The target is a nuclear transport factor 2 family protein from Hymenobacteraceae: MRHFLLFLTLAVLSFTASAQTKKAAPASQDAKAVEAAVVKFFDGMRQSDSTLSKSVLAPGARLQSVAMGKDGVVQLRETPMQKFIEMVGQKHEKMLDEGIWNVQVHLDGDFATLWCDYALYVGDTFSHCGVDAFQLYRSQDGWKIFSITDTRRKEGCDMKAAQASKAKK

The starting binder is a nanobody: EVQLVESGGGLVQAGGSLRLSCAASGSIFTPYLMRWYRQAPGKQRELVASILLGDSTKYVDSVKGRFTISRDNAENTLYLQMNSLKPEDTAVYYCWDKQGPFDFDTYWGQGTQVTVSS

Predicted starting complex, target first:
Amino acid sequence: MRHFLLFLTLAVLSFTASAQTKKAAPASQDAKAVEAAVVKFFDGMRQSDSTLSKSVLAPGARLQSVAMGKDGVVQLRETPMQKFIEMVGQKHEKMLDEGIWNVQVHLDGDFATLWCDYALYVGDTFSHCGVDAFQLYRSQDGWKIFSITDTRRKEGCDMKAAQASKAKK
Amino acid sequence: EVQLVESGGGLVQAGGSLRLSCAASGSIFTPYLMRWYRQAPGKQRELVASILLGDSTKYVDSVKGRFTISRDNAENTLYLQMNSLKPEDTAVYYCWDKQGPFDFDTYWGQGTQVTVSS
Repeated sequence: MRHFLLFLTLAVLSFTASAQTKKAAPASQDAKAVEAAVVKFFDGMRQSDSTLSKSVLAPGARLQSVAMGKDGVVQLRETPMQKFIEMVGQKHEKMLDEGIWNVQVHLDGDFATLWCDYALYVGDTFSHCGVDAFQLYRSQDGWKIFSITDTRRKEGCDMKAAQASKAKK
Repeated sequence: EVQLVESGGGLVQAGGSLRLSCAASGSIFTPYLMRWYRQAPGKQRELVASILLGDSTKYVDSVKGRFTISRDNAENTLYLQMNSLKPEDTAVYYCWDKQGPFDFDTYWGQGTQVTVSS
């Protein structure tokens, strides 16, 4: 009786939390839906369609960058998301094509993160690469992005993957 | 830190030519948009020419056919070839850039004087 009670108590606390997380992994459907929300955000950029990009944003969503600032000091910078979305909706002479690869999605119920490598092309011309990190929540209207943080660099980019990530014509 | 330094200004007779250069340093990546502006005495600073990443260009009407904007991304340098210069082109010429398409920060050079004598 004593050995069985100790086994049950420890197994229930640890295993139940892990098992519920893994059982909530219709996770392949949720991970696909999370990625689809992020892809839709970038499709809006490609199409100069601010309504499309905004459709997957939570109210008050934040856009930030971690980058080397002046004097070689790493800085956290914020772009007002409303101004970013206004710029998406402007007519652009060349398509703004942000392609992604090495996509990793992690889920905890109604919360998700998406991490990826990216490259930005202005038409066919390479601009820069980095990492995109997204935070999303499951709303009544589907997965919504509430935080985007990127890094930016010109060197150390995977140029094969970047070229392969460009939108198909 | 992005720093822009113009050179190539000077005194030239009407009908002559000058080539302005703008050396950029501290850029993390190739600038998205670069421009030349000018400011004549007592006037507001005005756009002269712009060049987008991928080399699409625009000009103010008064310089079309006479001025050519170009960039060398390997040298991080912006150019303005000015031909058929007129006295009304007399101004301080400024280099300007915007690093990324969604960045709000822009950078200015200190300017270079161009004087066209009649």

Both chains are numbered sequentially, without an antibody scheme. All structures and binding outcomes here come from prediction rather than experiment.

The site centres on a hydrophobic patch, where target Met45, Phe84, Met87, Val88, Leu96 and Leu120 receive Pro101 and Phe102 from the binder's CDR3 loop. Nearby, target Arg152 and Arg77 pair with binder Asp103 and Asp105. CDR1 and CDR2 cover the target's strand residues Val122, Thr125 and His128 and reach its loop residue Glu93. Each round alters the reference, the best design so far.

## Round 1: Thr30Gln

Thr30 in CDR1 grazes target Lys154. With Thr30Gln, the binder is predicted to hold the target about as firmly, and the reference stands. Glutamine only brushes target Ser127, apparently trading one marginal contact for another.

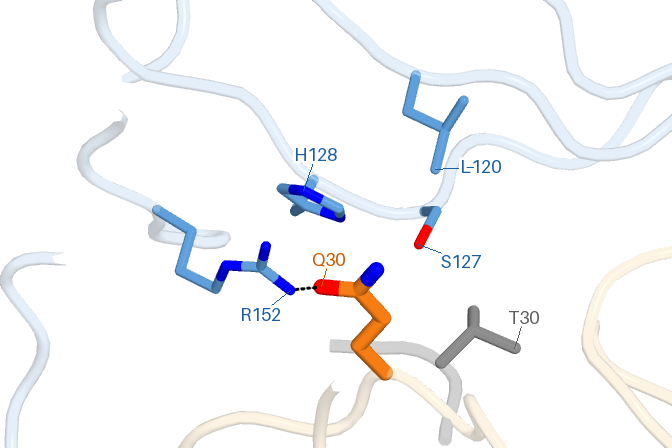
Thr30Gln, old side chain (gray) overlaid on the new (orange), with target Leu120, Ser127, His128 and Arg152 (blue). Throughout, dashed lines are the polar contacts of just the one model drawn; the discussion ignores those that don't recur across predictions.

## Round 2: Phe29Leu

Phe29 in CDR1 lies against target His128, Arg152 and Lys154. If Phe29Leu is introduced, predicted binding improves, and this becomes the reference.

The pose shifts, seating leucine against target His128, Arg152 and Arg153. Binder Leu52 gains contact with target Glu93, and binder Phe104 with target Pro80. A smaller hydrophobic side chain probably lets the loops settle more comfortably.

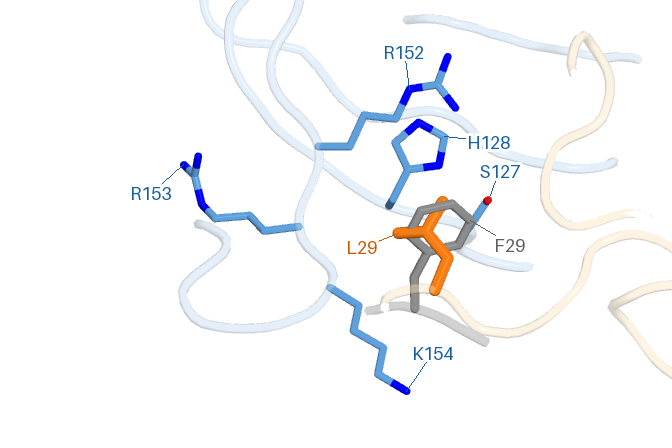
Phe29Leu beside target His128, Arg152, Arg153 and Lys154.

## Round 3: Leu53Phe

Leu53 in CDR2 rests on target Val122, Thr125 and Ser127. In this binder, Leu53Phe sharply reduces predicted binding, so leucine stays. No reliable pose emerges; the rigid ring may be too bulky for this strand surface.

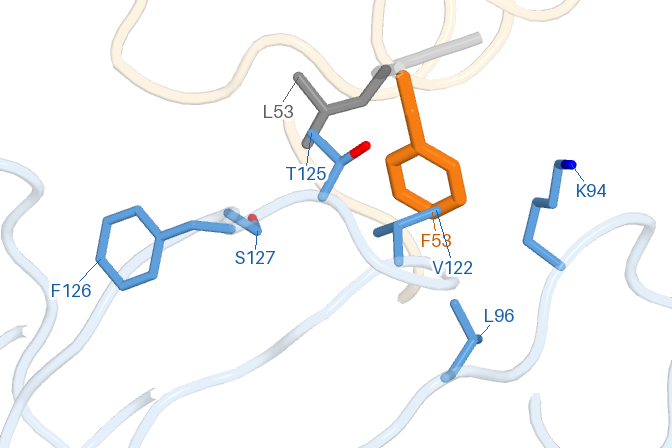
Leu53Phe overlaid on the reference pose, near target Val122, Thr125 and Ser127.

## Round 4: Thr30His

Binder Thr30 still skims target Lys154. Thr30His counts as a heavy loss for modelled binding and is dropped. Histidine meets target Val122 and Ser127, but in a different pose, suggesting that the original arrangement cannot readily accommodate its ring.

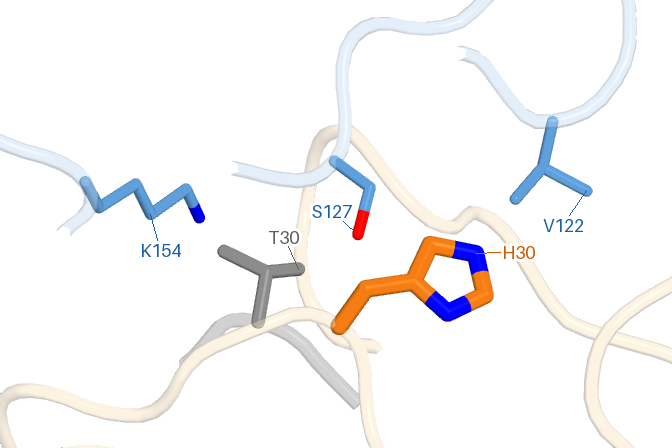
Thr30His with target Val122, Ser127 and Lys154.

## Round 5: Asp103Asn

Asp103 in CDR3 forms a salt bridge with target Arg152. With Asp103Asn, the binder is expected to hold less firmly, so aspartate remains.

Asparagine hardly reaches the arginine, and binder Phe104 leaves target Pro80. Because the amide keeps roughly the shape of the carboxylate, the missing negative charge is the likely cause.

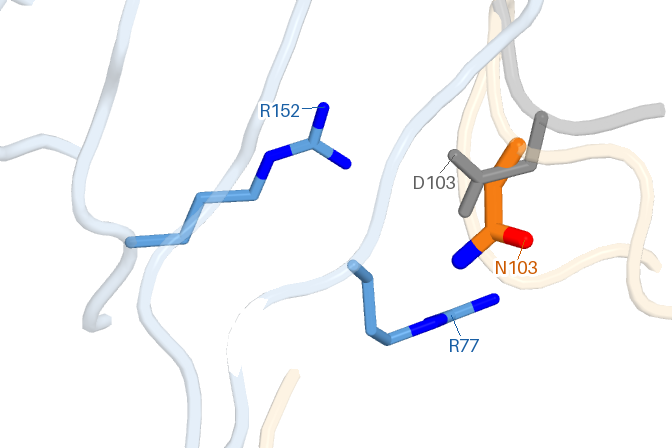
Asp103Asn with target Arg77 and Arg152.

## Round 6: Asp105Gly

In the reference, Asp105 of CDR3 has only glancing contact with target Arg77. If Asp105Gly is introduced, the computed verdict is severe impairment, and the mutation is discarded.

The variant has no dependable pose. So faint a contact hardly explains this; glycine may loosen the loop, or the charge may matter at longer range.

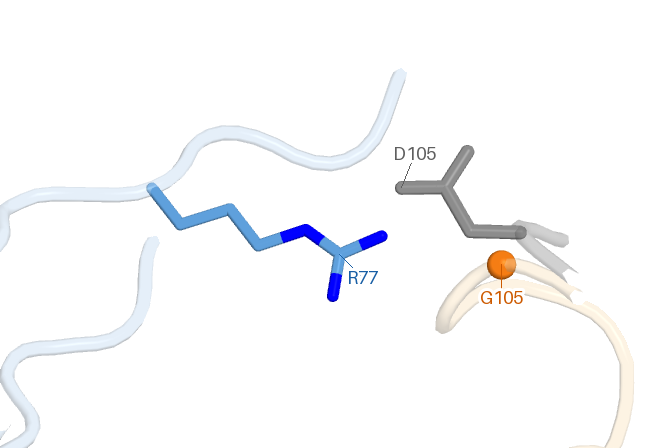
Asp105Gly overlaid on the reference pose, near target Arg77.

## Round 7: Gly26Asn

Gly26 in CDR1 lightly touches target Lys70. Gly26Asn leaves predicted binding essentially unaltered and is not adopted. Asparagine makes the same faint contact, consistent with a rim position that has room to spare.

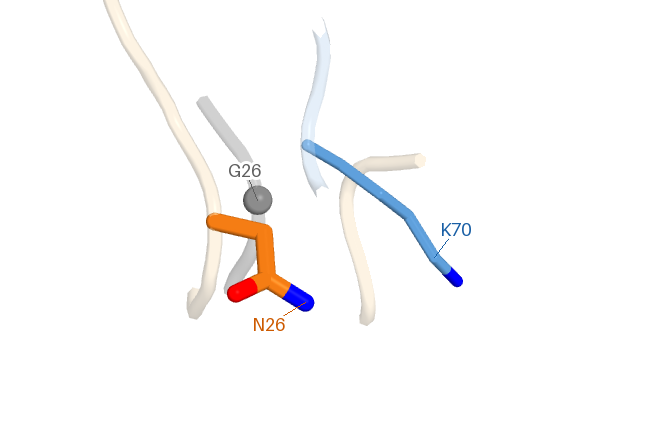
Gly26Asn beside target Lys70.

## Round 8: Phe102Met

Phe102 in CDR3 nestles among target Met45, Phe84, Met87, Val88 and Leu96. Phe102Met is a loss for modelled binding, so phenylalanine is retained.

Methionine lies against target Thr79 and Pro80 instead, and binder Leu52 parts from target Glu93. This largely helical pocket seems to need a broad ring, for which a flexible hydrophobic chain is a poor substitute.

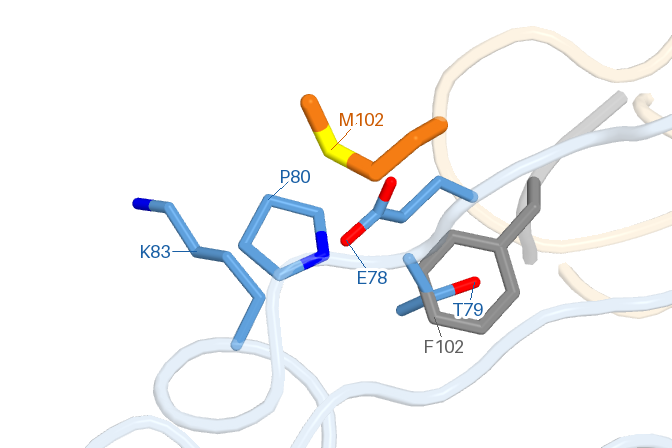
Phe102Met, old binder overlaid on the new pose, with target Thr79, Pro80 and Lys83.

## Round 9: Gly54Leu

Gly54 in CDR2 just reaches target Thr125. With Gly54Leu, the predicted hold is far weaker, and glycine stays. The binder cannot be placed with confidence. Perhaps there is no room for leucine, or the loop needs backbone angles that glycine adopts most easily.

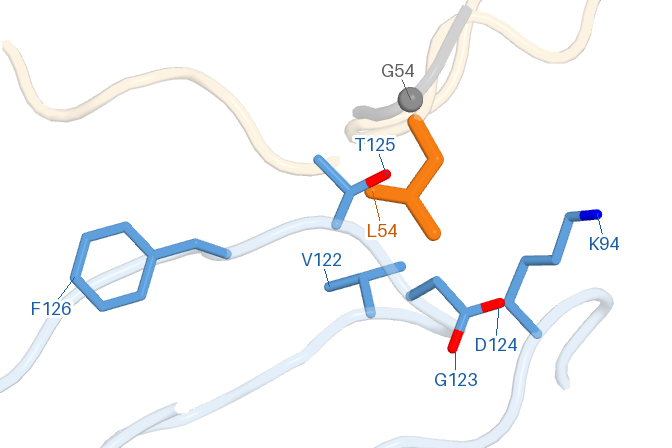
Gly54Leu overlaid on the reference pose, near target Lys94, Val122 and Thr125.

## Round 10: Leu53Val

Binder Leu53 spans target Val122, Thr125 and Ser127. If Leu53Val is introduced, computed binding is impaired, and the reference stands.

The shorter valine misses target Ser127, and binder Leu29 loses target Arg152. Hydrogen bonds appear from binder Ile28 and Asn76 to target Lys154, and from binder Thr30 to target Ser127, but apparently do not repay the lost packing.

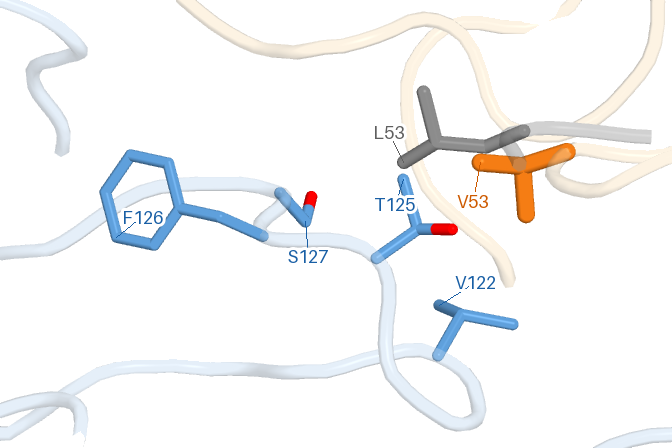
Leu53Val with target Val122, Thr125 and Ser127.

## Round 11: Leu53Tyr

Leu53Tyr replaces the same leucine, on target Val122, Thr125 and Ser127, with a phenol ring. It greatly reduces predicted binding and is rejected.

Tyrosine keeps the first two contacts, but the pose shifts. Binder Leu29 loses target His128 and Arg152, and binder Leu52 loses target Glu93. Gains elsewhere, including a salt bridge from binder Asp55 to target Lys94, do not compensate. Position 53 appears size-selective, with valine too short and both rings too large.

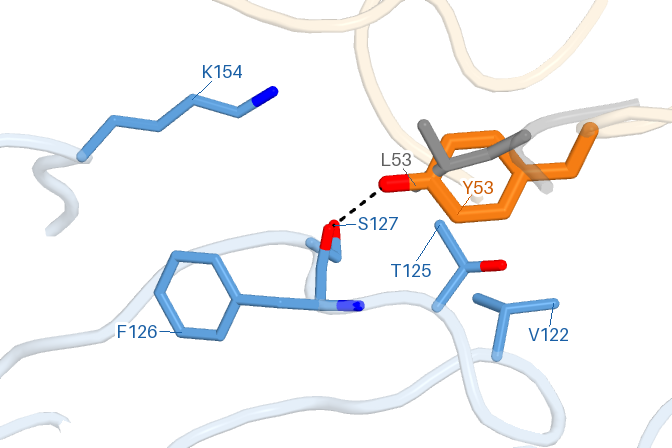
Leu53Tyr with target Val122, Thr125 and Ser127.

## Round 12: Ile28Leu

Ile28 in CDR1 brushes target Ala67, Met68 and Lys154. Ile28Leu is a setback for modelled binding and is set aside. Leucine settles against target Met68, so the contacts do not explain the decline.

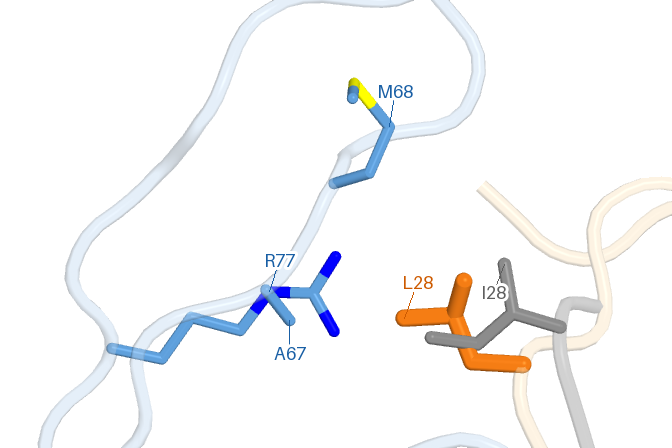
Ile28Leu with target Ala67, Met68 and Arg77.

## Round 13: Pro101Met

Pro101 in CDR3 sits on target Leu96 and Leu120. With Pro101Met, the binder is predicted to hold less firmly, so proline remains.

Methionine contacts target Met87 in a shifted pose. Contacts form with target Lys70 and Ser127, but binder Tyr32, Leu52 and Phe102 lose target Val122, Glu93 and Met45, respectively. Proline's constrained backbone probably helps aim its neighbour into the pocket.

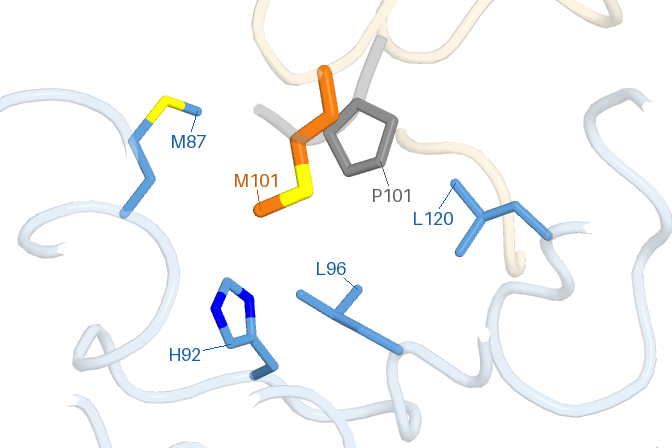
Pro101Met among target Met87, His92, Leu96 and Leu120.

## Round 14: Tyr32Val

Tyr32 in CDR1 leans on target Val122. If Tyr32Val is introduced, expected binding weakens, and tyrosine is kept. Valine finds no consistent partner and the binder docks differently, suggesting that this position needs a longer reach.

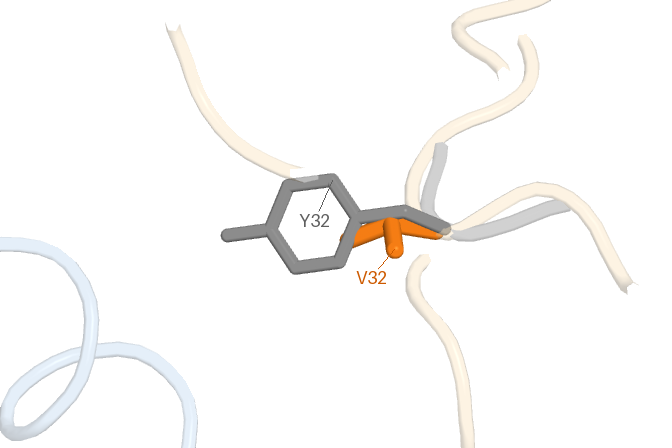
Tyr32Val, with the old binder overlaid on the new pose.

## Round 15: Leu52Arg

Leu52 in CDR2 lies against target Glu93. In this binder, Leu52Arg strongly reduces predicted binding and is dropped.

Despite the opposite charges, arginine makes no lasting target contact. Binder Leu29 loses target Arg152, while framework residues Glu1 and Asn76 pick up target Lys70 and Lys154. Compact nonpolar packing seems more useful here than a potential salt bridge.

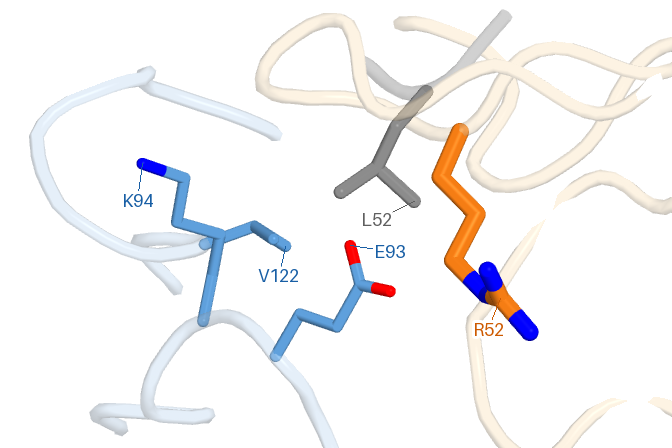
Leu52Arg with target Glu93, Lys94 and Val122.

## Round 16: Gly54Met

Binder Gly54 grazes target Thr125. Gly54Met is a major loss for computed binding, leaving the reference unchanged.

Methionine contacts target Met87, His92 and Leu96 and forms a backbone hydrogen bond with target Glu93, but in a different pose. As with leucine, a large side chain here seems incompatible with the reference arrangement.

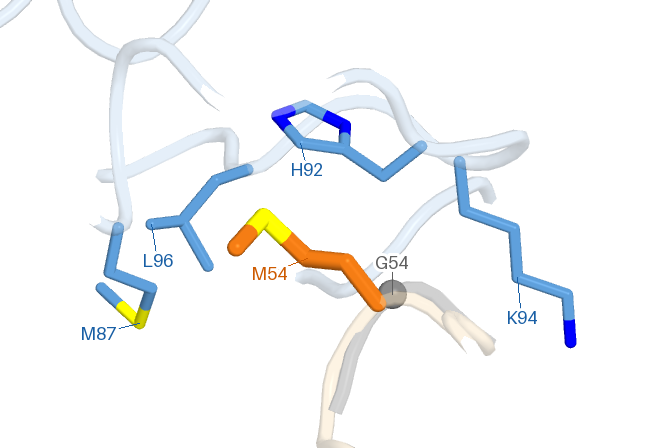
Gly54Met, old binder overlaid on the new pose, with target Met87, His92 and Leu96.

## Round 17: Gly100Ala

Gly100 in CDR3 has no persistent target contact. With Gly100Ala, the binder is predicted to hold more firmly and becomes the reference.

Alanine lightly touches target His128 and Arg152. Binder Glu1 regains target Lys70, while binder Phe104 loses target Thr79. The methyl group may fill a small gap or steady the loop leading into the pocket.

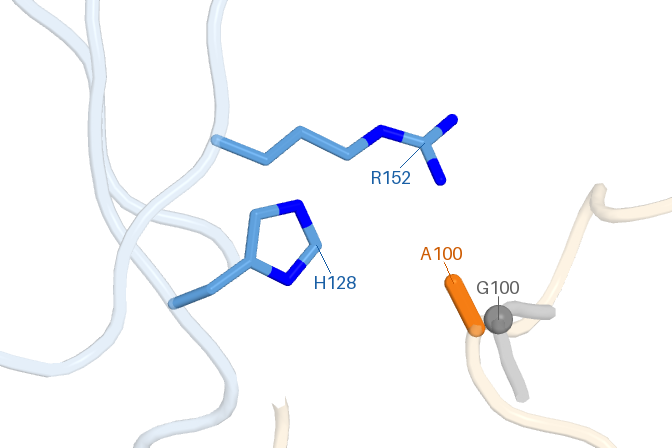
Gly100Ala beside target His128 and Arg152.

## Round 18: Phe104Val

Phe104 in CDR3 now rests only on target Lys83. If Phe104Val is introduced, the computed verdict is improvement, and the mutation is kept. Valine preserves that contact, so the contacts give no clear explanation. Possibly the ring is surplus bulk against this helix.

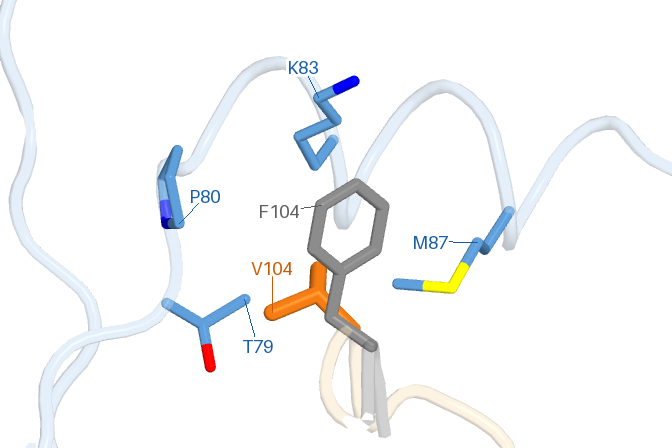
Phe104Val with target Thr79, Pro80, Lys83 and Met87.

## The resulting design

The best design is Phe29Leu + Gly100Ala + Phe104Val, with a confidently modelled interface and far better predicted binding than the start.

Its sequence is: EVQLVESGGGLVQAGGSLRLSCAASGSILTPYLMRWYRQAPGKQRELVASILLGDSTKYVDSVKGRFTISRDNAENTLYLQMNSLKPEDTAVYYCWDKQAPFDVDTYWGQGTQVTVSS

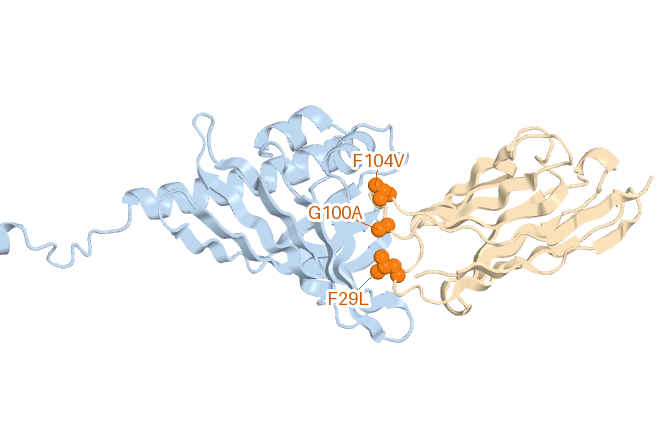
The whole complex, target pale blue and binder pale orange, with Phe29Leu + Gly100Ala + Phe104Val as orange spheres.

The predictions favor a CDR3 with an aromatic ring at 102 in the target's hydrophobic pocket, proline at 101 against target Leu96 and Leu120, and a negative charge at 103 facing target Arg152. Around this core they prefer small nonpolar residues, alanine at 100 and valine at 104, and aspartate over glycine at 105.

In the other loops, they favor leucine at 29 against target His128, Arg152 and Arg153, with binder Tyr32, Leu52 and Leu53 gathered around target Val122. Binder Ser56 and Lys58 add a hydrogen bond and a salt bridge to target Glu93, though neither is tested by mutation. Position 28 does better with isoleucine than leucine.

The substitutions to avoid most are aromatic rings at 53, histidine at 30, arginine at 52, large side chains at 54 and glycine at 105. In these models, side chains sized to fit their place count for more than extra contacts gained at the expense of existing packing.